The target was an AAA domain-containing protein from Bacteroides faecichinchillae, or possibly one domain of it.

Target sequence: MNERCILGRKEVVMSEAIKQIVSEFEKPVIDIPSDIMIAIQSSRLDLSQNIPEPQMLVSKENLPVCTRGNFSFVIGLPGARKSFLCSGIAGAFLNENGCMGLDNPNGSGKLLWIDTEQAPGHVAKIGRRLHRIAGLTTNINSDNIIIHMLREYQPP

Its site comprised the strands around Phe71–Gly76 and Lys110–Asp115, a helix bearing Lys82, Cys86 and Phe93, and neighboring loops. The binder was a 63-residue minibinder that met this surface with three strands and a helix.

Starting binder: MIEFINGGDLDDSSSSLSRRELRRLRRRARRLASLFVDPDDDDVLYFFEKSDRGRSVVVIIAR

Predicted structure:
Amino acid sequence: MNERCILGRKEVVMSEAIKQIVSEFEKPVIDIPSDIMIAIQSSRLDLSQNIPEPQMLVSKENLPVCTRGNFSFVIGLPGARKSFLCSGIAGAFLNENGCMGLDNPNGSGKLLWIDTEQAPGHVAKIGRRLHRIAGLTTNINSDNIIIHMLREYQPP
Amino acid sequence: MIEFINGGDLDDSSSSLSRRELRRLRRRARRLASLFVDPDDDDVLYFFEKSDRGRSVVVIIAR
């Protein structure tokens, strides 16, 4: 008599389930390339390490507005001052002294602005404003401010 | 009224858009931005402006 299993009908059901589990373990193991296994092992979080805080790219009074590797949303009704706020955030990113009460703790970087809503004239006004904030001329493009107008290319 | 949502606070329940909608918009914005970004560029700040269900949404992605 099996000392570990004395259940009549339940023993038969458990035995079948165990056989299925063992069958899965006895299947040939698909070799995982060693570089993938190293990446998996290296990806584990180690809380004993001194992990640096996320880098703030735009802040307000030391509160994060934009941090590297993260995202933010600005949501409003059409006609709200959303574009004004977004221009301030972008301007702060482009100006080492900040913009509109927002701070730039890391210095300037490259801006990509993709506009799927506004008419070309309004986008151009935003673009010229951003160039002025960054200390750039307003009549030629910059490698650090890239603006795409996609209103006419939105899927139906 | 303008809502600002930091990505660290996405689980906050005070948005006029659902968390599912916000995650979908982020995914679309990242996909669209990846078409325009040189993968060798550092410190790129993305703006994506999209009107959805009577709202205007800008997704800001910091790389």

All structures and effects described here came from a structural model and, however plausible, remain unverified predictions. Every substitution was made in the binder, on the running best.

## Step 1: V58T

V58T was predicted to improve binding. In the binder's third strand, Val58 had packed against target Lys82 and Cys86. Threonine kept the Cys86 contact and the backbone hydrogen bond to target Val74, and added a hydrogen bond to Lys82. Its hydroxyl probably suited the charged neighbor better than a methyl group had. This became the running best.

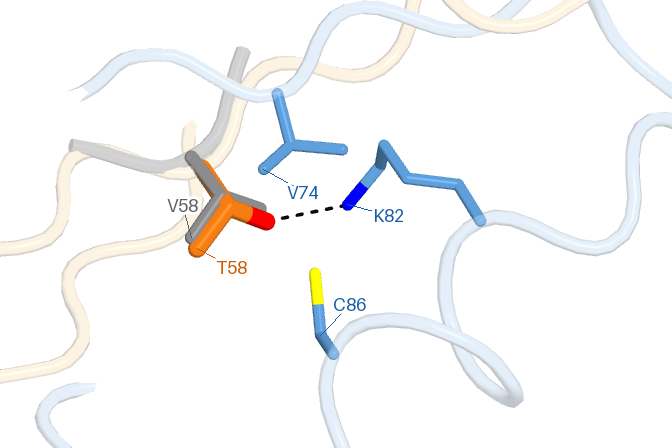
V58T beside target Val74, Lys82 and Cys86, with the old side chain gray, the new one orange and target residues blue. In every panel, a dashed line is a polar contact in that particular model; the description keeps to bonds found in a majority of the models.

## Step 2: I2W+V44E

Predicted binding was greatly impaired by I2W+V44E, which was discarded. First-strand Ile2 had lain against target Arg81, Lys82 and Leu85, whereas tryptophan reached only Leu85. In the second strand, Glu44 gave up valine's packing on target Lys110 and formed no salt bridge. Either loss could have been responsible.

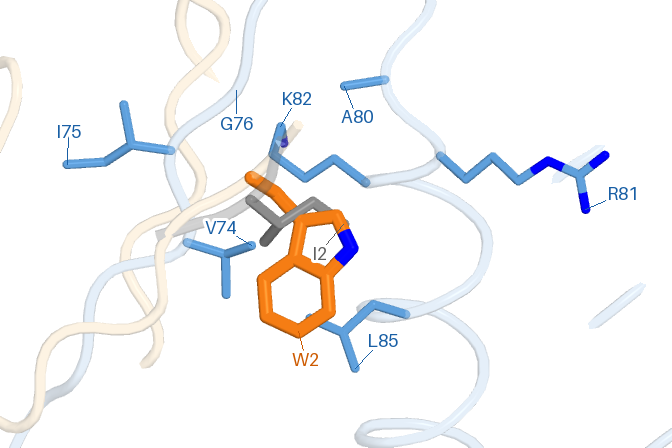
I2W near target Arg81, Lys82 and Leu85.

## Step 3: G8T

G8T left predicted binding about the same and was not kept. Both glycine and threonine merely grazed target Asn70 from this loop, so the added side chain apparently found little to do.

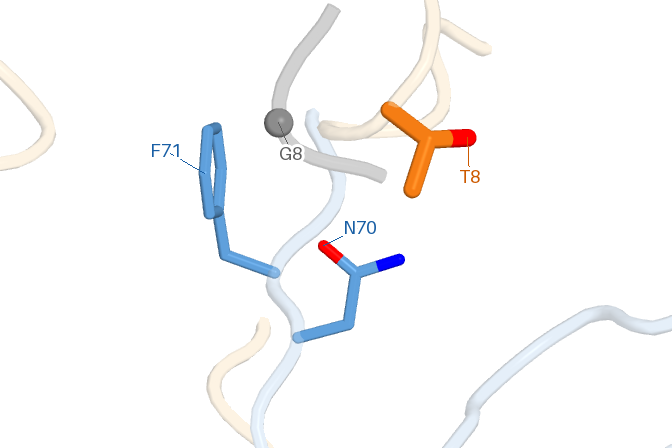
G8T beside target Asn70 and Phe71.

## Step 4: L25V+V57W

L25V+V57W was predicted to impair binding severely and was dropped. Helix residue Leu25 had only brushed target Phe73, while third-strand Val57 had packed against target Ile75. The variant could not be placed reliably, so crowding by tryptophan remained only a possible explanation.

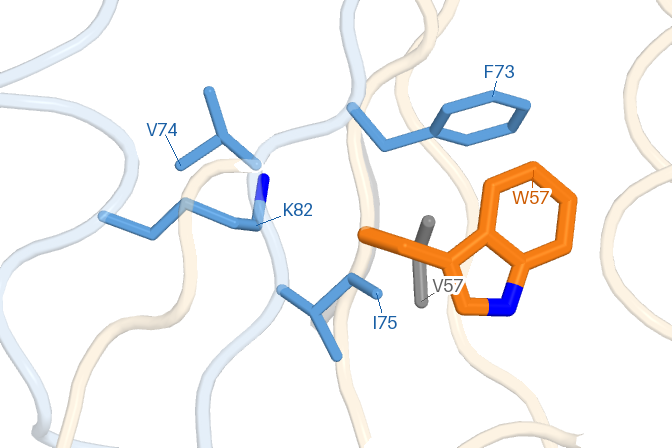
V57W near target Phe73, Val74, Ile75 and Lys82.

## Step 5: R26D

With R26D, binding was predicted to be impaired, and arginine stayed. Both side chains touched target Phe71 from the binder's helix. A short, negatively charged aspartate was probably a poorer neighbor for that ring than arginine, with its longer hydrocarbon stem.

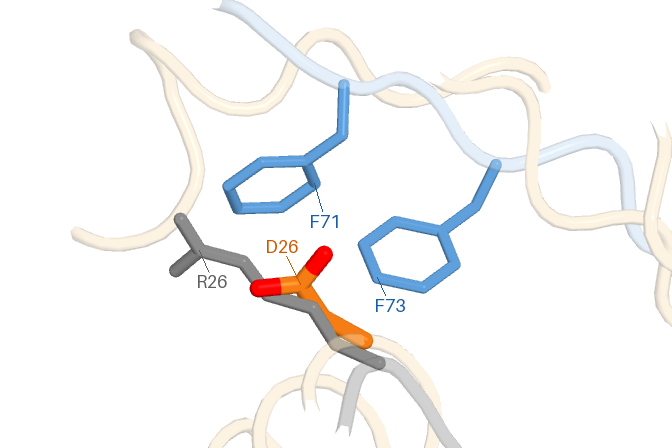
R26D beside target Phe71 and Phe73.

## Step 6: L32T+A62L

L32T+A62L was predicted to impair binding and was set aside. Helix residue Thr32 packed on target Ile114, which leucine had only skimmed. In the third strand, Leu62 kept alanine's contacts and also reached target Cys66, Thr67 and Arg68, while binder Leu45 lost Cys66. The larger residue may have displaced a useful neighbor, though neither substitution was tested alone.

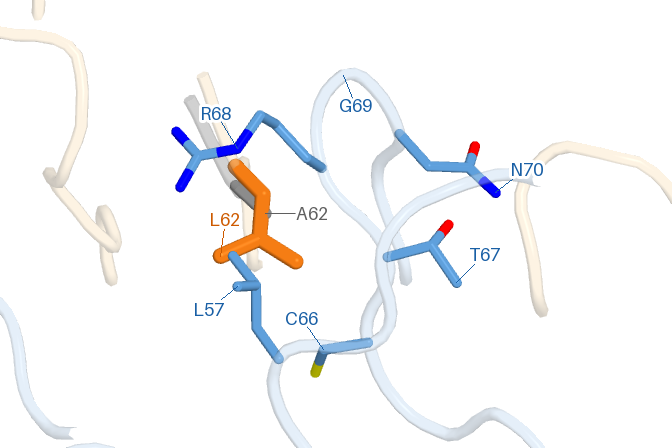
A62L among target Leu57, Cys66, Thr67 and Arg68.

## Step 7: L10I+T58V

The pair L10I+T58V was predicted to impair binding, so the running best stood. Loop residue 10 shifted from target Phe71 to Phe73, and Val58 lost the hydrogen bond to target Lys82. Since this undid step 1, the missing hydroxyl probably accounted for at least part of the decline.

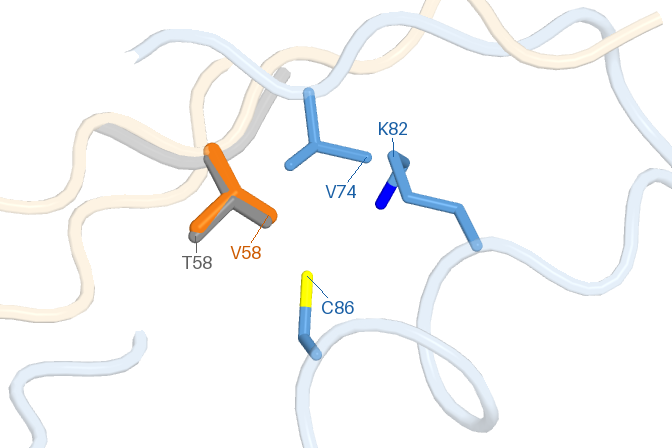
T58V beside target Val74, Lys82 and Cys86.

## Step 8: L10F+L25H

L10F+L25H made little difference to predicted binding and was not adopted. Phe10 also moved from target Phe71 to Phe73, and His25 stayed as peripheral to that ring as leucine had been. Trading one aromatic partner for another seemed tolerable.

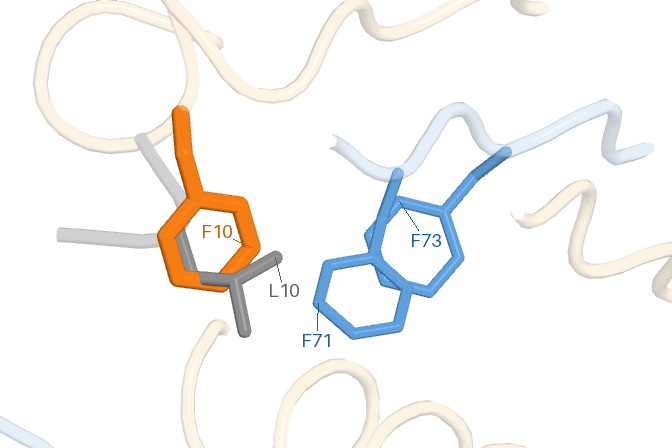
L10F beside target Phe71 and Phe73.

## Step 9: A33L+E49T

A33L+E49T was predicted to improve binding and became the running best. Helix position 33 hardly touched the target before or after. Second-strand Glu49 had formed a salt bridge with target Lys82 but sat close to the like-charged Asp115. Threonine gave up the bridge, packed against target Asp115 and Glu117, and gained a backbone hydrogen bond with target Thr116. Binder Ser51 also bonded to Glu117. Relieved repulsion and better strand pairing were plausible causes, but Leu33 may have contributed.

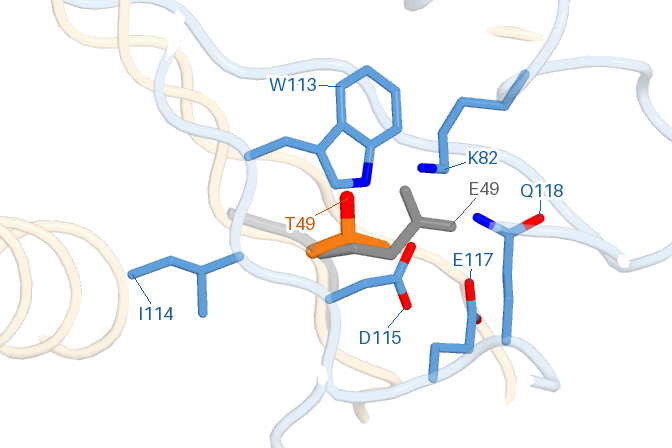
E49T near target Lys82, Ile114, Asp115 and Glu117.

## Step 10: F36Q+S56N

F36Q+S56N was predicted to impair binding sharply and was rejected. From the helix, Phe36 had covered target Leu112, Ile114 and His148, whereas glutamine made no lasting contact. Third-strand Asn56 still touched target Lys82 and Glu117 but lacked serine's hydrogen bonds to them. Lost hydrophobic cover and lost polar bonds could both have mattered.

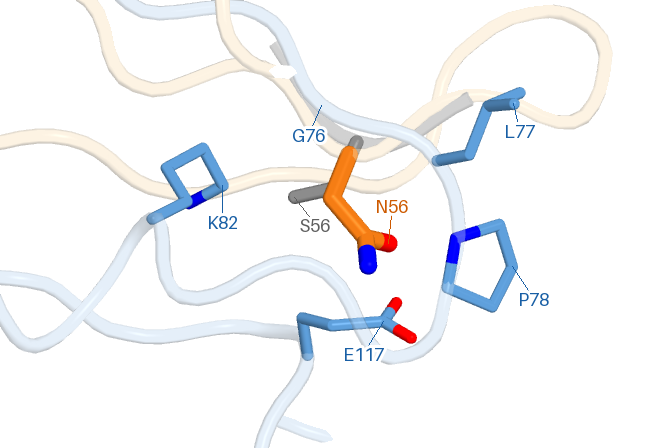
S56N near target Gly76, Lys82 and Glu117, with the old binder laid onto the new pose.

## Step 11: L32I

Predicted binding was essentially unchanged by L32I, and leucine stayed. Both isomers sat at the fringe of the interface near target Ile114, where their different branching seemed unimportant.

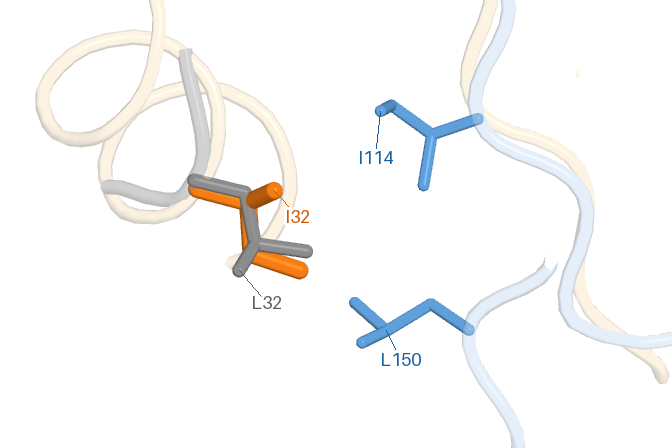
L32I near target Ile114 and Leu150.

## Step 12: F47P

F47P was predicted to impair binding drastically and was discarded. Second-strand Phe47 had nestled among target Cys86, Ile89, Ala90, Leu111 and Trp113, its backbone bonded to target Leu112 and Ile114. No trustworthy arrangement emerged for the variant. Proline lacks an amide hydrogen and distorts strands, so it probably disrupted that pairing.

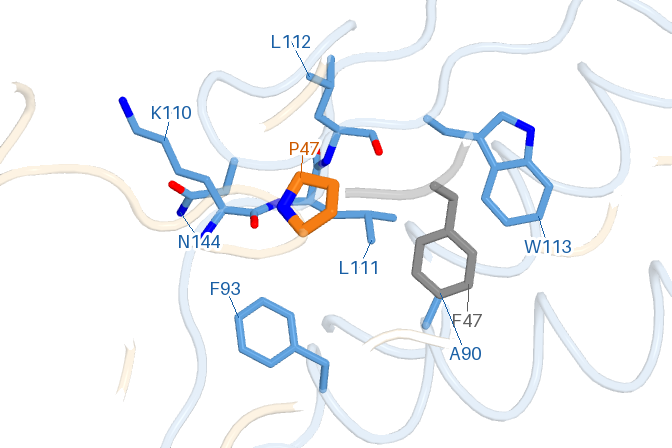
F47P near target Leu111, Leu112 and Trp113, with the variant laid onto the earlier design's pose.

## Step 13: R26L+Y46F

Together, R26L+Y46F were predicted to improve binding, and both were carried forward. Leu26 still packed on target Phe71, and second-strand Phe46, like tyrosine, lay on target Leu112 and Ile114. The unchanged contacts did not explain the gain. Shedding a charge and a hydroxyl may have suited these nonpolar surfaces, but the two effects were not separated.

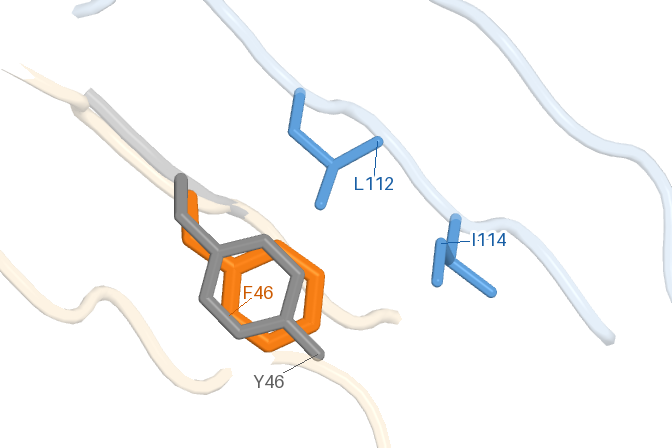
Y46F beside target Leu112 and Ile114.

## Step 14: S56A

S56A was predicted to impair binding and was not kept. Alanine preserved the backbone bond to target Gly76 but could not hydrogen-bond to Lys82 or Glu117, and binder Ser51 also lost its bond to Glu117. This single substitution suggested that the serine hydroxyl supported a small polar network.

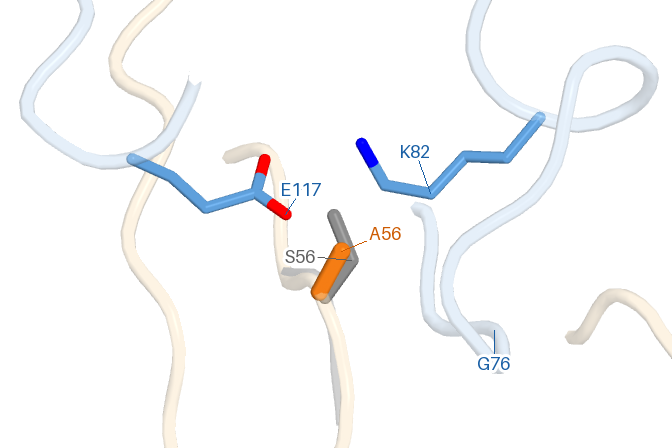
S56A beside target Gly76, Lys82 and Glu117.

## Step 15: V44N+F47L

V44N+F47L had no clear effect on predicted binding, and the running best stood. Asn44 remained at the margin, near target Phe93 and Lys110. Leu47 kept the backbone bonds and packing on target Trp113 but lost phenylalanine's other contacts, while binder Ile60 picked up target Ile89. Set against step 12, this suggested that strand pairing mattered more than the ring.

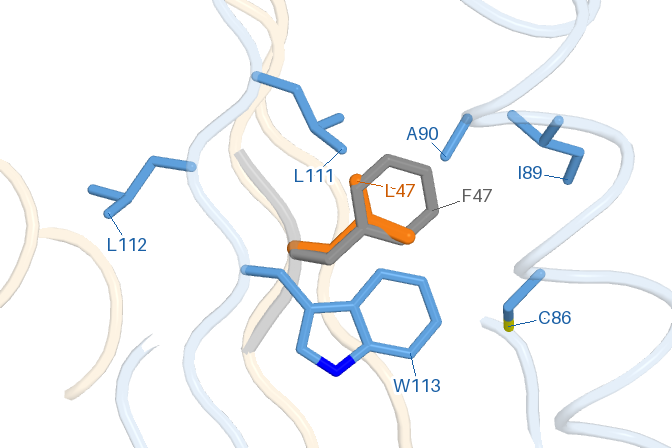
F47L among target Cys86, Ile89, Ala90, Leu111 and Trp113.

## Step 16: D43G+V44N

With D43G+V44N, predicted binding stayed about level, and neither substitution was retained. Loop residue Gly43 lost aspartate's salt bridge with target Arg68 but kept the backbone bond to Lys110. Asn44 again made only glancing contact. The bridge appeared dispensable.

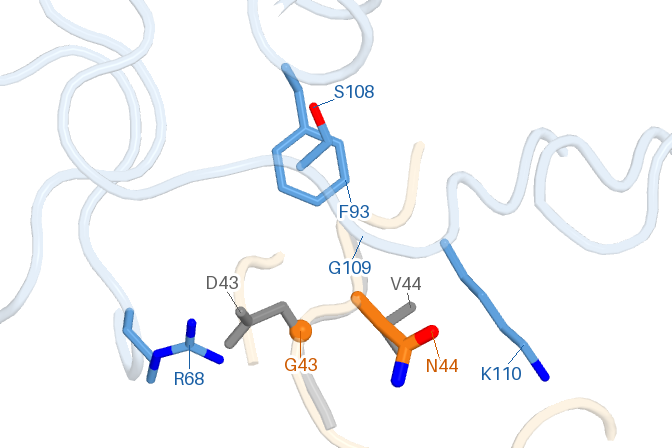
D43G+V44N near target Arg68, Phe93 and Lys110.

## Step 17: V44N

V44N alone was predicted neither to improve nor to impair binding, and valine stayed. Both residues only skirted target Phe93 and Lys110. Asparagine was therefore unlikely to have masked substantial losses in the previous two steps.

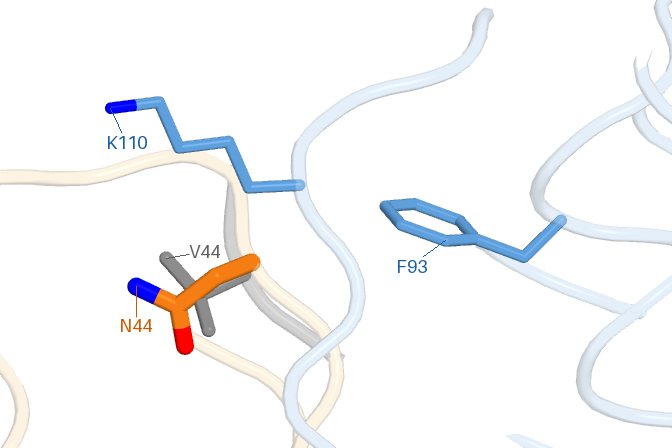
V44N near target Phe93 and Lys110.

## The design and its site

The best design came from step 13 and carried R26L+A33L+Y46F+E49T+V58T. It was predicted to bind far better than the start, with a confidently modelled interface.

Final binder: MIEFINGGDLDDSSSSLSRRELRRLLRRARRLLSLFVDPDDDDVLFFFTKSDRGRSVTVIIAR

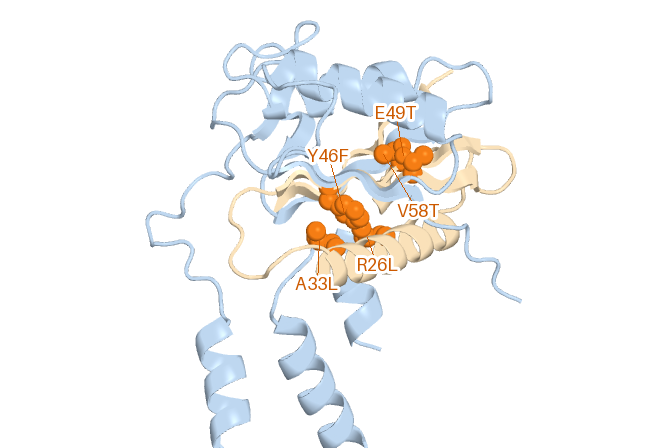
The final complex, with the target pale blue, the binder pale orange and side chains differing from the start as orange spheres.

The predictions favored intact backbone pairing, with the binder's first and third strands along target Phe71–Gly76 and its second along target Lys110–Thr116. Near target Lys82, Asp115 and Glu117, they favored small hydroxyl-bearing residues. The evidence was clearest for binder Ser56 and Thr58, while Thr49 arrived in a pair.

Nonpolar patches appeared to want nonpolar partners: binder Leu26 on target Phe71, binder Phe36 and Phe46 over target Leu112 and Ile114, and phenylalanine or leucine at binder position 47 against target Trp113. Binder positions 8, 10, 32, 43 and 44 tolerated some variation.

The predictions argued against proline at binder position 47, aspartate at 26, and losing the hydroxyl at 56 or 58. Less certainly, because these were tested in pairs, they disfavored bulkier residues at 2, 57 and 62, a polar residue at 36, and an acid beside target Asp115.